Substitutions in a minibinder against a Deinococcus DUF5666 protein

The surface this binder covers on its target, a DUF5666 domain-containing protein from Deinococcus, has two parts. One is a leucine-rich helix near the N-terminus. The other is a patch of strands and loops where a tryptophan and aliphatic side chains lie among arginines.

Target sequence: MKVRTLLCAALLSLSSGSVQASVPQGMTLKLMHEGVQLVGTLKIARTDELLGVWSSAGRARLLRCEPRCKVVTSIPMPGTLTLGTDARARVVLGGTFKVGQRVGLVFRLKNAQIVSVQATVTR

The starting binder has 89 residues and three helices: SEAERLEREYRAIVKLGVYYDRERPHRNLPRFLRLGREFERKFRRLQRYRREAAAGPTAEVAAAIARTEAELREIADAMWEILREWQDE

Computed backbone of the complex, before any changes:
Amino acid sequence: MKVRTLLCAALLSLSSGSVQASVPQGMTLKLMHEGVQLVGTLKIARTDELLGVWSSAGRARLLRCEPRCKVVTSIPMPGTLTLGTDARARVVLGGTFKVGQRVGLVFRLKNAQIVSVQATVTR
Amino acid sequence: SEAERLEREYRAIVKLGVYYDRERPHRNLPRFLRLGREFERKFRRLQRYRREAAAGPTAEVAAAIARTEAELREIADAMWEILREWQDE
């Protein structure tokens, strides 16, 4: 049997109204040669750590650039994390994107758990 | 509370798993589902301990809550790893 009712039985997430995470507005995805780069600021109430980013639209990678970029498994957040083309911490998504495309992102944080963001692809 | 944070995290994990399963199969789907069942079983146990603590807090109940939360964290971390592999395929 191909369809497993277990994911449906794990519908604990469907019985609840809202995910209550504070999410900064205005995050965008800047179009690059082979994907997009996340631009914006993620602000949380206390020191935390970004452990990963997931999206259905592409494969996310965390980078630290000093000045050469290396893929890392996490990015420290001393309360505010600025992401962008000139930042030491970067998030990139591989894949095919179009200007104006709306992309859902899930941020996994060590302490605050999860943050969901909608970002628009821009030039 | 930690219990509320774990529940929100689990919902995000399951939502992503359902999404990826619809888009592309993953060889570790059976393990992902088993971990989800285990998480749900232990979460129900956590809820029982929390009710017991509300009725009469003791060091023993507090320790049981902390232990159960740690076990749930381990399960969630394992499910996140499967999601990472799923994303990379």
């Amino acid at each position: 049997m191909k369809v497993r009712t277990l994911l449906c039985a794990a519908l604990l997430s469907l019985s609840s109204g809202s995910v209550q995470a504070s999410v900064p507005q205005g995050m965008t995805l800047k179009l690059m040669h082979e994907g997009v780069q996340l631009v914006g600021t993620l602000k949380i109430a206390r020191t935390d750590e970004l452990l990963g980013v997931w999206s259905s639209a592409g494969r996310a990678r965390l980078l630290r650039c000093e000045p050469r970029c290396k893929v890392v498994t996490s990015i420290p957040m001393p309360g505010t994390l600025t992401l962008g083309t000139d930042a030491r911490a970067r998030v990139v998504l591989g894949g095919t994107f179009k200007v104006g495309q709306r992309v859902g992102l899930v941020f996994r944080l060590k302490n605050a758990q999860i943050v969901s963001v909608q970002a628009t692809v821009t030039r | 509370s930690e219990a509320e944070r774990l529940e929100r995290e689990y919902r995000a994990i399951v939502k992503l798993g359902v999404y990826y399963d619809r888009e592309r199969p993953h060889r570790n789907l059976p393990r992902f589902l088993r971990l989800g069942r285990e998480f749900e079983r232990k979460f129900r146990r956590l809820q029982r301990y929390r009710r017991e603590a509300a009725a009469g807090p003791t060091a023993e109940v507090a320790a049981a809550i902390a232990r159960t939360e740690a076990e749930l964290r381990e399960i969630a971390d394992a499910m996140w790893e499967i999601l990472r592999e799923w994303q990379d395929e």

All structures and outcomes here are computed rather than measured, with each effect judged by comparing predicted interfaces. Each mutant is made from, and compared with, the best design so far, called the parent. Its substitutions are kept only if it improves on that parent.

The first mutant, R5A with L16E, is likely a large setback. Both positions lie in binder helix 1, where R5 rests against target Q113 and L16 against target W54 and V106. The mutant cannot be placed reliably on the target. Burying a carboxylate against hydrophobic side chains is a plausible cause, although the loss of R5 may contribute.

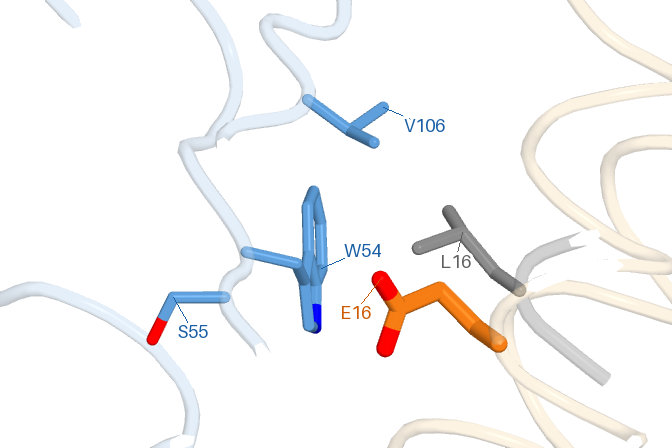
L16E is shown with target W54, S55 and V106, with the old side chain gray, the new one orange and target residues blue. Here and below, any dashes link polar atoms that lie close in one sampled model; the text counts only contacts that most of the models share.

Benchmarked against the parent, the L16G and Y20L mutant ranks lower for predicted binding. Both original side chains reach from helix 1 to target W54, and without them no dependable binding arrangement emerges. Glycine removes a side chain and leucine replaces an aromatic ring, so either could leave the tryptophan less well covered.

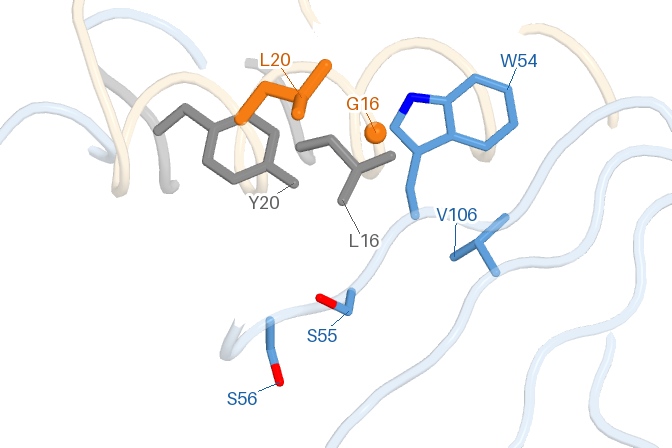
L16G and Y20L are shown with target W54, S55, S56 and V106.

If E2D is applied to the binder, binding is predicted to stay flat. At the start of helix 1, E2 only grazes target Q113, and the shorter aspartate has no lasting partner, so little is lost. Binder R73 also comes near the similarly charged target R108, at no evident cost.

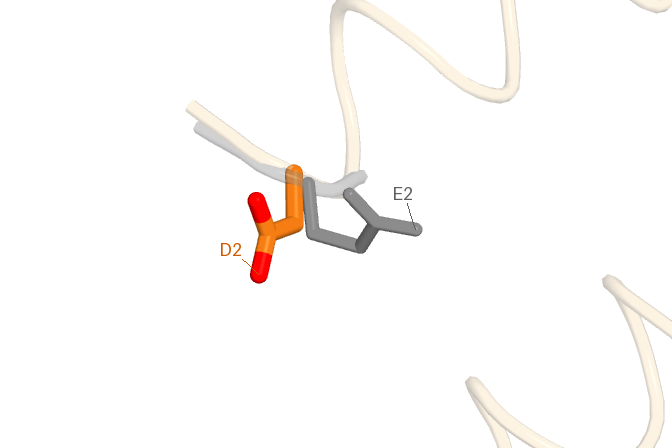
E2D is shown with the old binder overlaid on the new pose and no target residue near enough to draw.

Assuming the binder acquires R11E and E40R, the complex is expected to be about as stable as before. Position 11 in helix 1 goes from no steady contact to glancing ones. In helix 2, where E40 only brushes target A10, arginine hydrogen bonds to that residue's backbone and to target S13, and lies against target L11 and L14. Binder Y10 also bonds to the target L11 backbone. Extra contacts evidently need not improve a design.

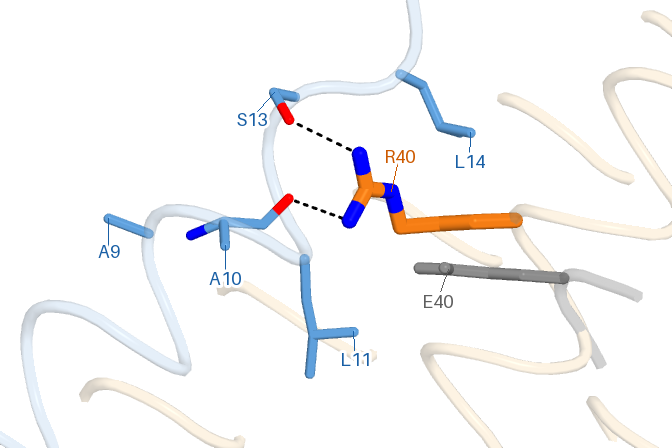
E40R is shown with target A10, L11, S13 and L14.

W80Q is likely a large setback. In binder helix 3, W80 packs against target W54, R108 and I114, whereas the mutant has no convincing placement. A broad indole ring suits both hydrophobic neighbors and the flat, charged end of an arginine, and a smaller, polar glutamine probably cannot supply that surface.

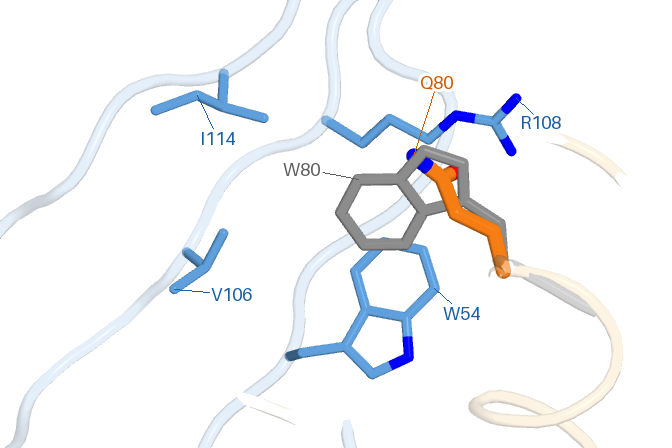
W80Q is overlaid on the parent's pose beside target W54, V106, R108 and I114.

Compared with the parent, W80K ranks lower for predicted binding. The tryptophan's packing again gives way to an uncertain pose. Lysine has a hydrocarbon stem but no ring, and would bring positive charge near target R108. The contacts do not explain why its penalty is smaller than glutamine's.

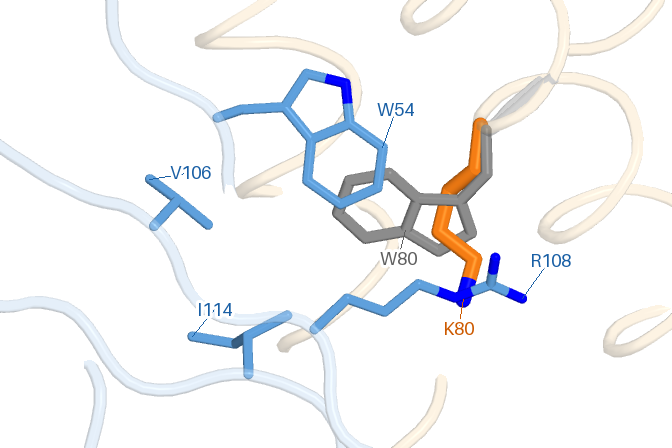
W80K is overlaid on the parent's pose beside target W54, V106, R108 and I114.

With V14G, binding is expected to stay level. The valine, in helix 1, has no persistent target contact, and glycine merely skims target L11. Binder R11 and F39 gain packing against target V19 and L14, respectively, without a net benefit.

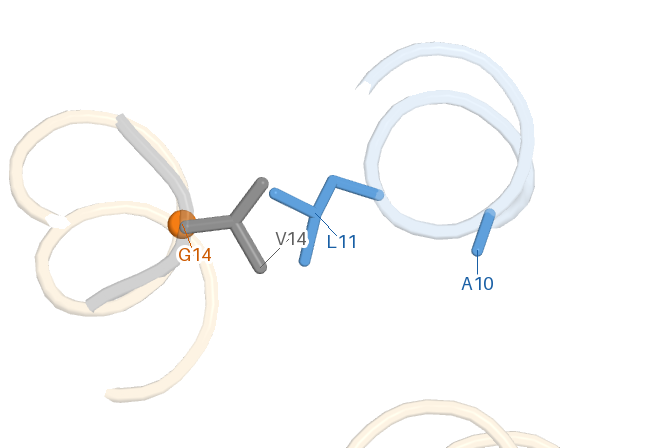
V14G is shown with target A10 and L11.

Should the binder acquire R11H, the modelled complex is about as stable as before. Unlike the unengaged arginine, histidine lies against target loop residues L14 and S15 and hydrogen bonds to their backbone. Binder R84 also bonds to the target L51 backbone. Such bonds may do little more than replace bonds to water.

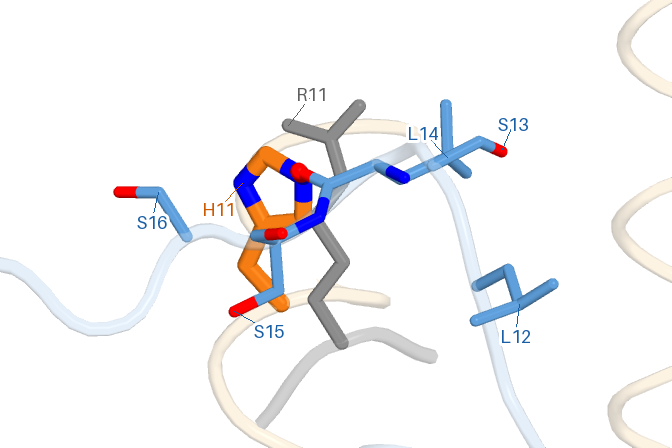
R11H is shown with target residues L12 through S16.

D77P is likely a wash. In helix 3, D77 forms a salt bridge with target R108, which proline hardly reaches, while binder R84 gains a hydrogen bond to the target L51 backbone. The salt bridge appears dispensable, or its loss is offset, even with a residue that usually disturbs helices.

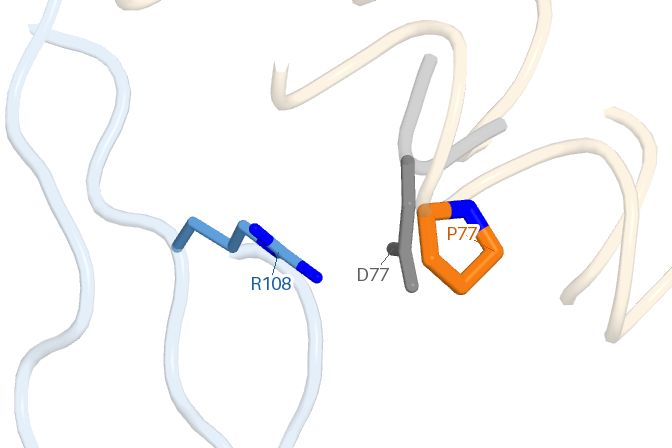
D77P is shown with target R108.

Set against the parent, the E9L and D21I mutant ranks lower for predicted binding. The two helix 1 acids originally lean on target I114 and L7, respectively. Hydrophobic replacements might seem a natural match, yet the mutant finds no well-defined pose. The contacts offer no clear reason, and neither substitution can be blamed alone.

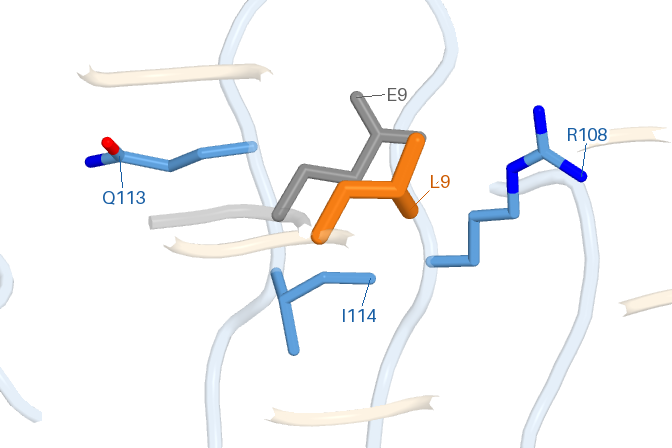
E9L is shown with target R108, Q113 and I114.

If R11H and V14Y are applied together, predicted binding stays flat. Neither position has a steady partner in the parent. Histidine now meets target L14, and tyrosine covers target L7 and L11. Rings suit leucines chemically, but added packing on this stretch again brings no clear return.

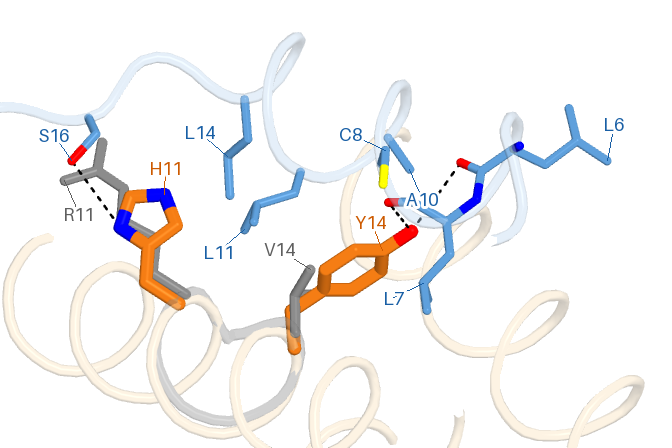
R11H and V14Y are shown with target residues including L7, L11 and L14.

Assuming the binder takes on W80Y, the complex is predicted to be far less stable. Tyrosine keeps an aromatic ring where tryptophan meets target W54, R108 and I114, but the mutant cannot be positioned with confidence. Together with glutamine and lysine, this suggests that the site needs the size and shape of the indole itself.

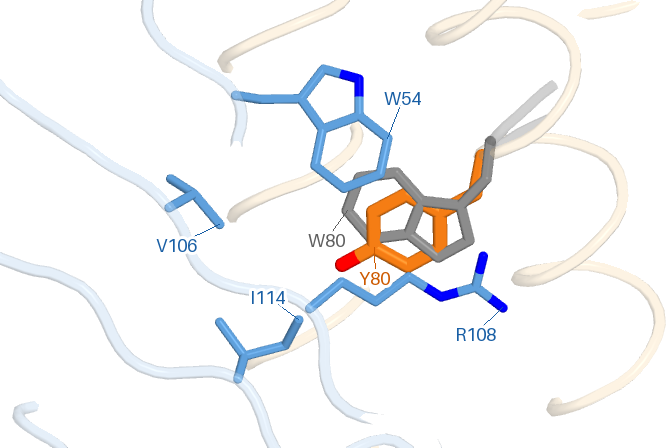
W80Y is shown with target W54, V106, R108 and I114.

D21Y is likely a wash. Packing at this helix 1 position moves from target L7 to target V3, and binder R22 approaches the like charge of target R4. Trading one contact on the target helix for another seems to be an even exchange.

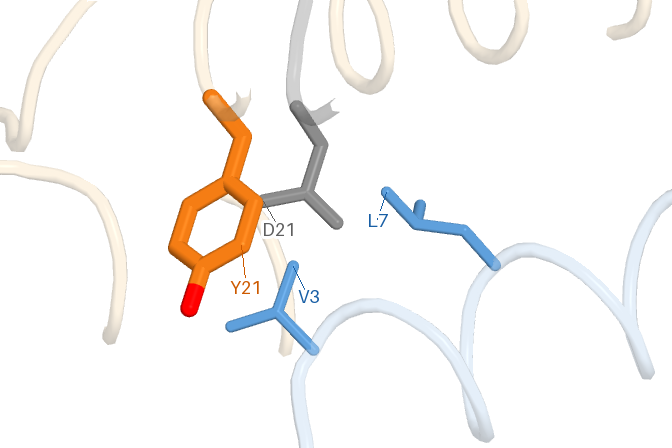
D21Y is shown with target V3 and L7.

Benchmarked against the parent, E40N ranks about equally for predicted binding. Where glutamate just reaches target A10, asparagine hydrogen bonds to the target L11 backbone and rests on target L14. Binder L29 also meets target R4, yet these additions make no clear difference.

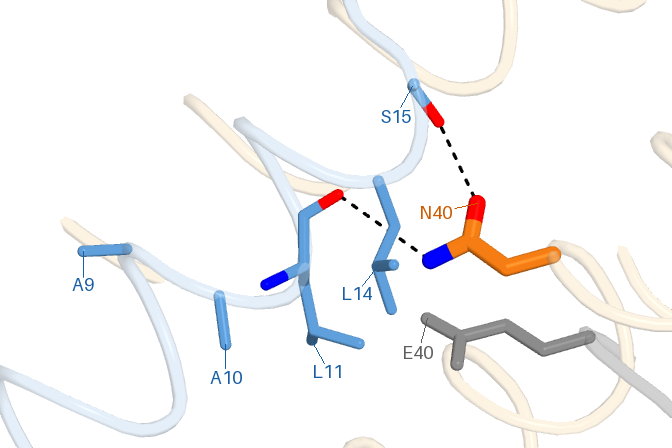
E40N is shown with target residues including A10, L11 and L14.

If E7P is applied to the binder, binding is predicted to rise sharply. Neither glutamate nor proline holds a contact with the target at this helix 1 position. The gain appears nearby, where binder R5 now hydrogen bonds to the backbone of target L109, K110 and N111. Proline may reshape the start of the helix so that the arginine can reach these backbone carbonyls. This mutant becomes the parent.

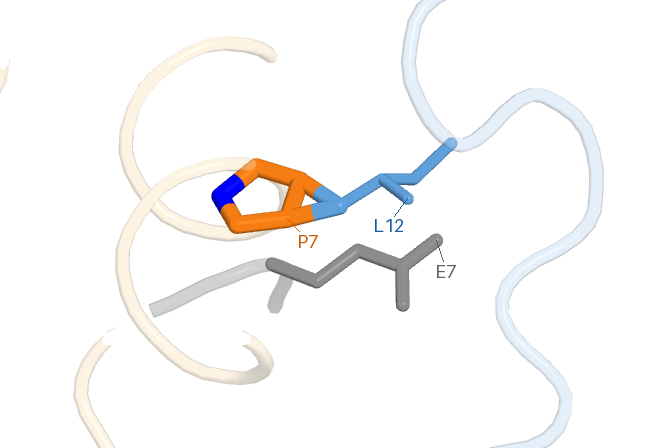
E7P is shown with target L12.

Once this parent acquires E4A, the complex is expected to be more stable. E4, early in helix 1, only grazes target Q113, whereas the alanine's backbone hydrogen bonds to it. Binder R5 gains packing against target A112 and binder R8 against target I114, which binder W80 no longer touches. Binder Q87 adds a bond to the target S55 backbone. A small, neutral side chain may let this end of the binder settle closer to the target loop. E4A is carried forward with E7P.

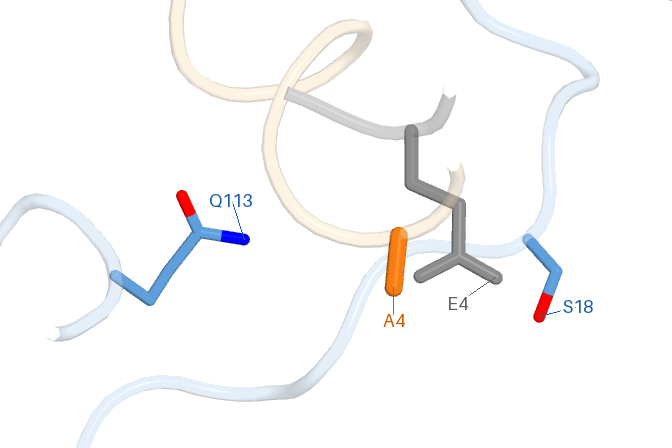
E4A is shown with target S18 and Q113.

R8E is likely a setback. In helix 1, R8 lies along target Q113 and I114, while glutamate only brushes them and target S18 and Q20. The pose shifts, and binder R11 and V14 lose their packing against target S15 and L11, respectively. The shorter, oppositely charged side chain probably supports the loop less well. The parent keeps R8.

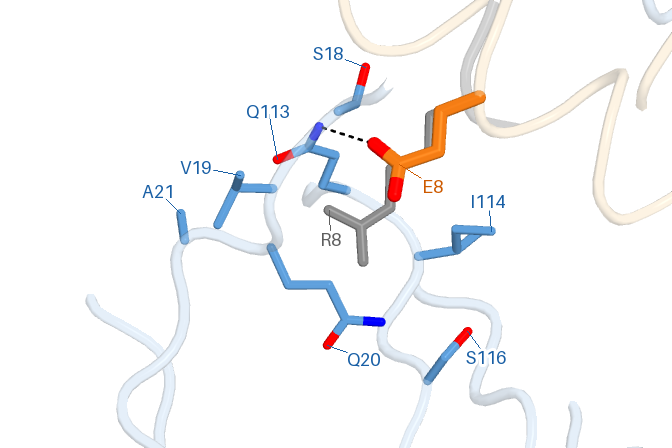
R8E is shown with target residues including S18, Q20, Q113 and I114.

Compared with the parent, the Y19H and E40Q mutant ranks higher for predicted binding. In helix 1, histidine gives up the tyrosine's contact with target S56. In helix 2, glutamine sits against target A10, whereas the parent's glutamate rests on target L14. Binder R11 loses its contact with target S15. The contacts do not readily explain the gain, and neither substitution can take sole credit, particularly since removing the same charge with E40N made no clear difference earlier. Both are kept.

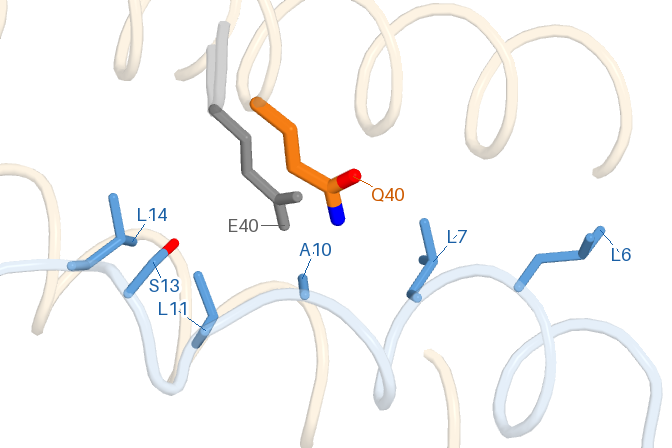
E40Q is shown with target residues including A10, L11 and L14.

The best design overall carries E4A, E7P, Y19H and E40Q. It ranks far above the starting binder for predicted binding, and its interface is modelled with confidence.

Final sequence: SEAARLPREYRAIVKLGVHYDRERPHRNLPRFLRLGREFQRKFRRLQRYRREAAAGPTAEVAAAIARTEAELREIADAMWEILREWQDE

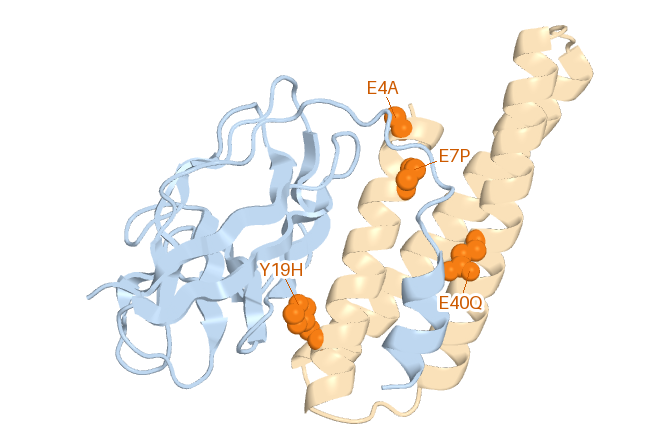
The whole final complex is shown with the target pale blue, the binder pale orange and the side chains that differ from the start as orange spheres.

Against this target, the predictions favor a binder that surrounds target W54 with hydrophobic and aromatic side chains. Tryptophan at binder position 80 is the clearest requirement, with L16 and Y20 implicated by paired substitutions. Binder L83, R84 and Q87 complete that patch in the model, though none is tested. Along target residues 109 to 114, the predictions favor long arginines at binder positions 5 and 8, for backbone hydrogen bonds and packing, supported by proline at 7 and a small alanine at 4. The binder face toward the target's leucine-rich helix is more tolerant: extra contacts from positions 11, 14 and 40 bring little, although glutamine at 40 paired with histidine at 19 is favored. The changes to avoid are replacing W80, even with tyrosine, reversing the charge at position 8, and, on evidence from pairs alone, putting an acid or glycine at 16 or making both 9 and 21 aliphatic.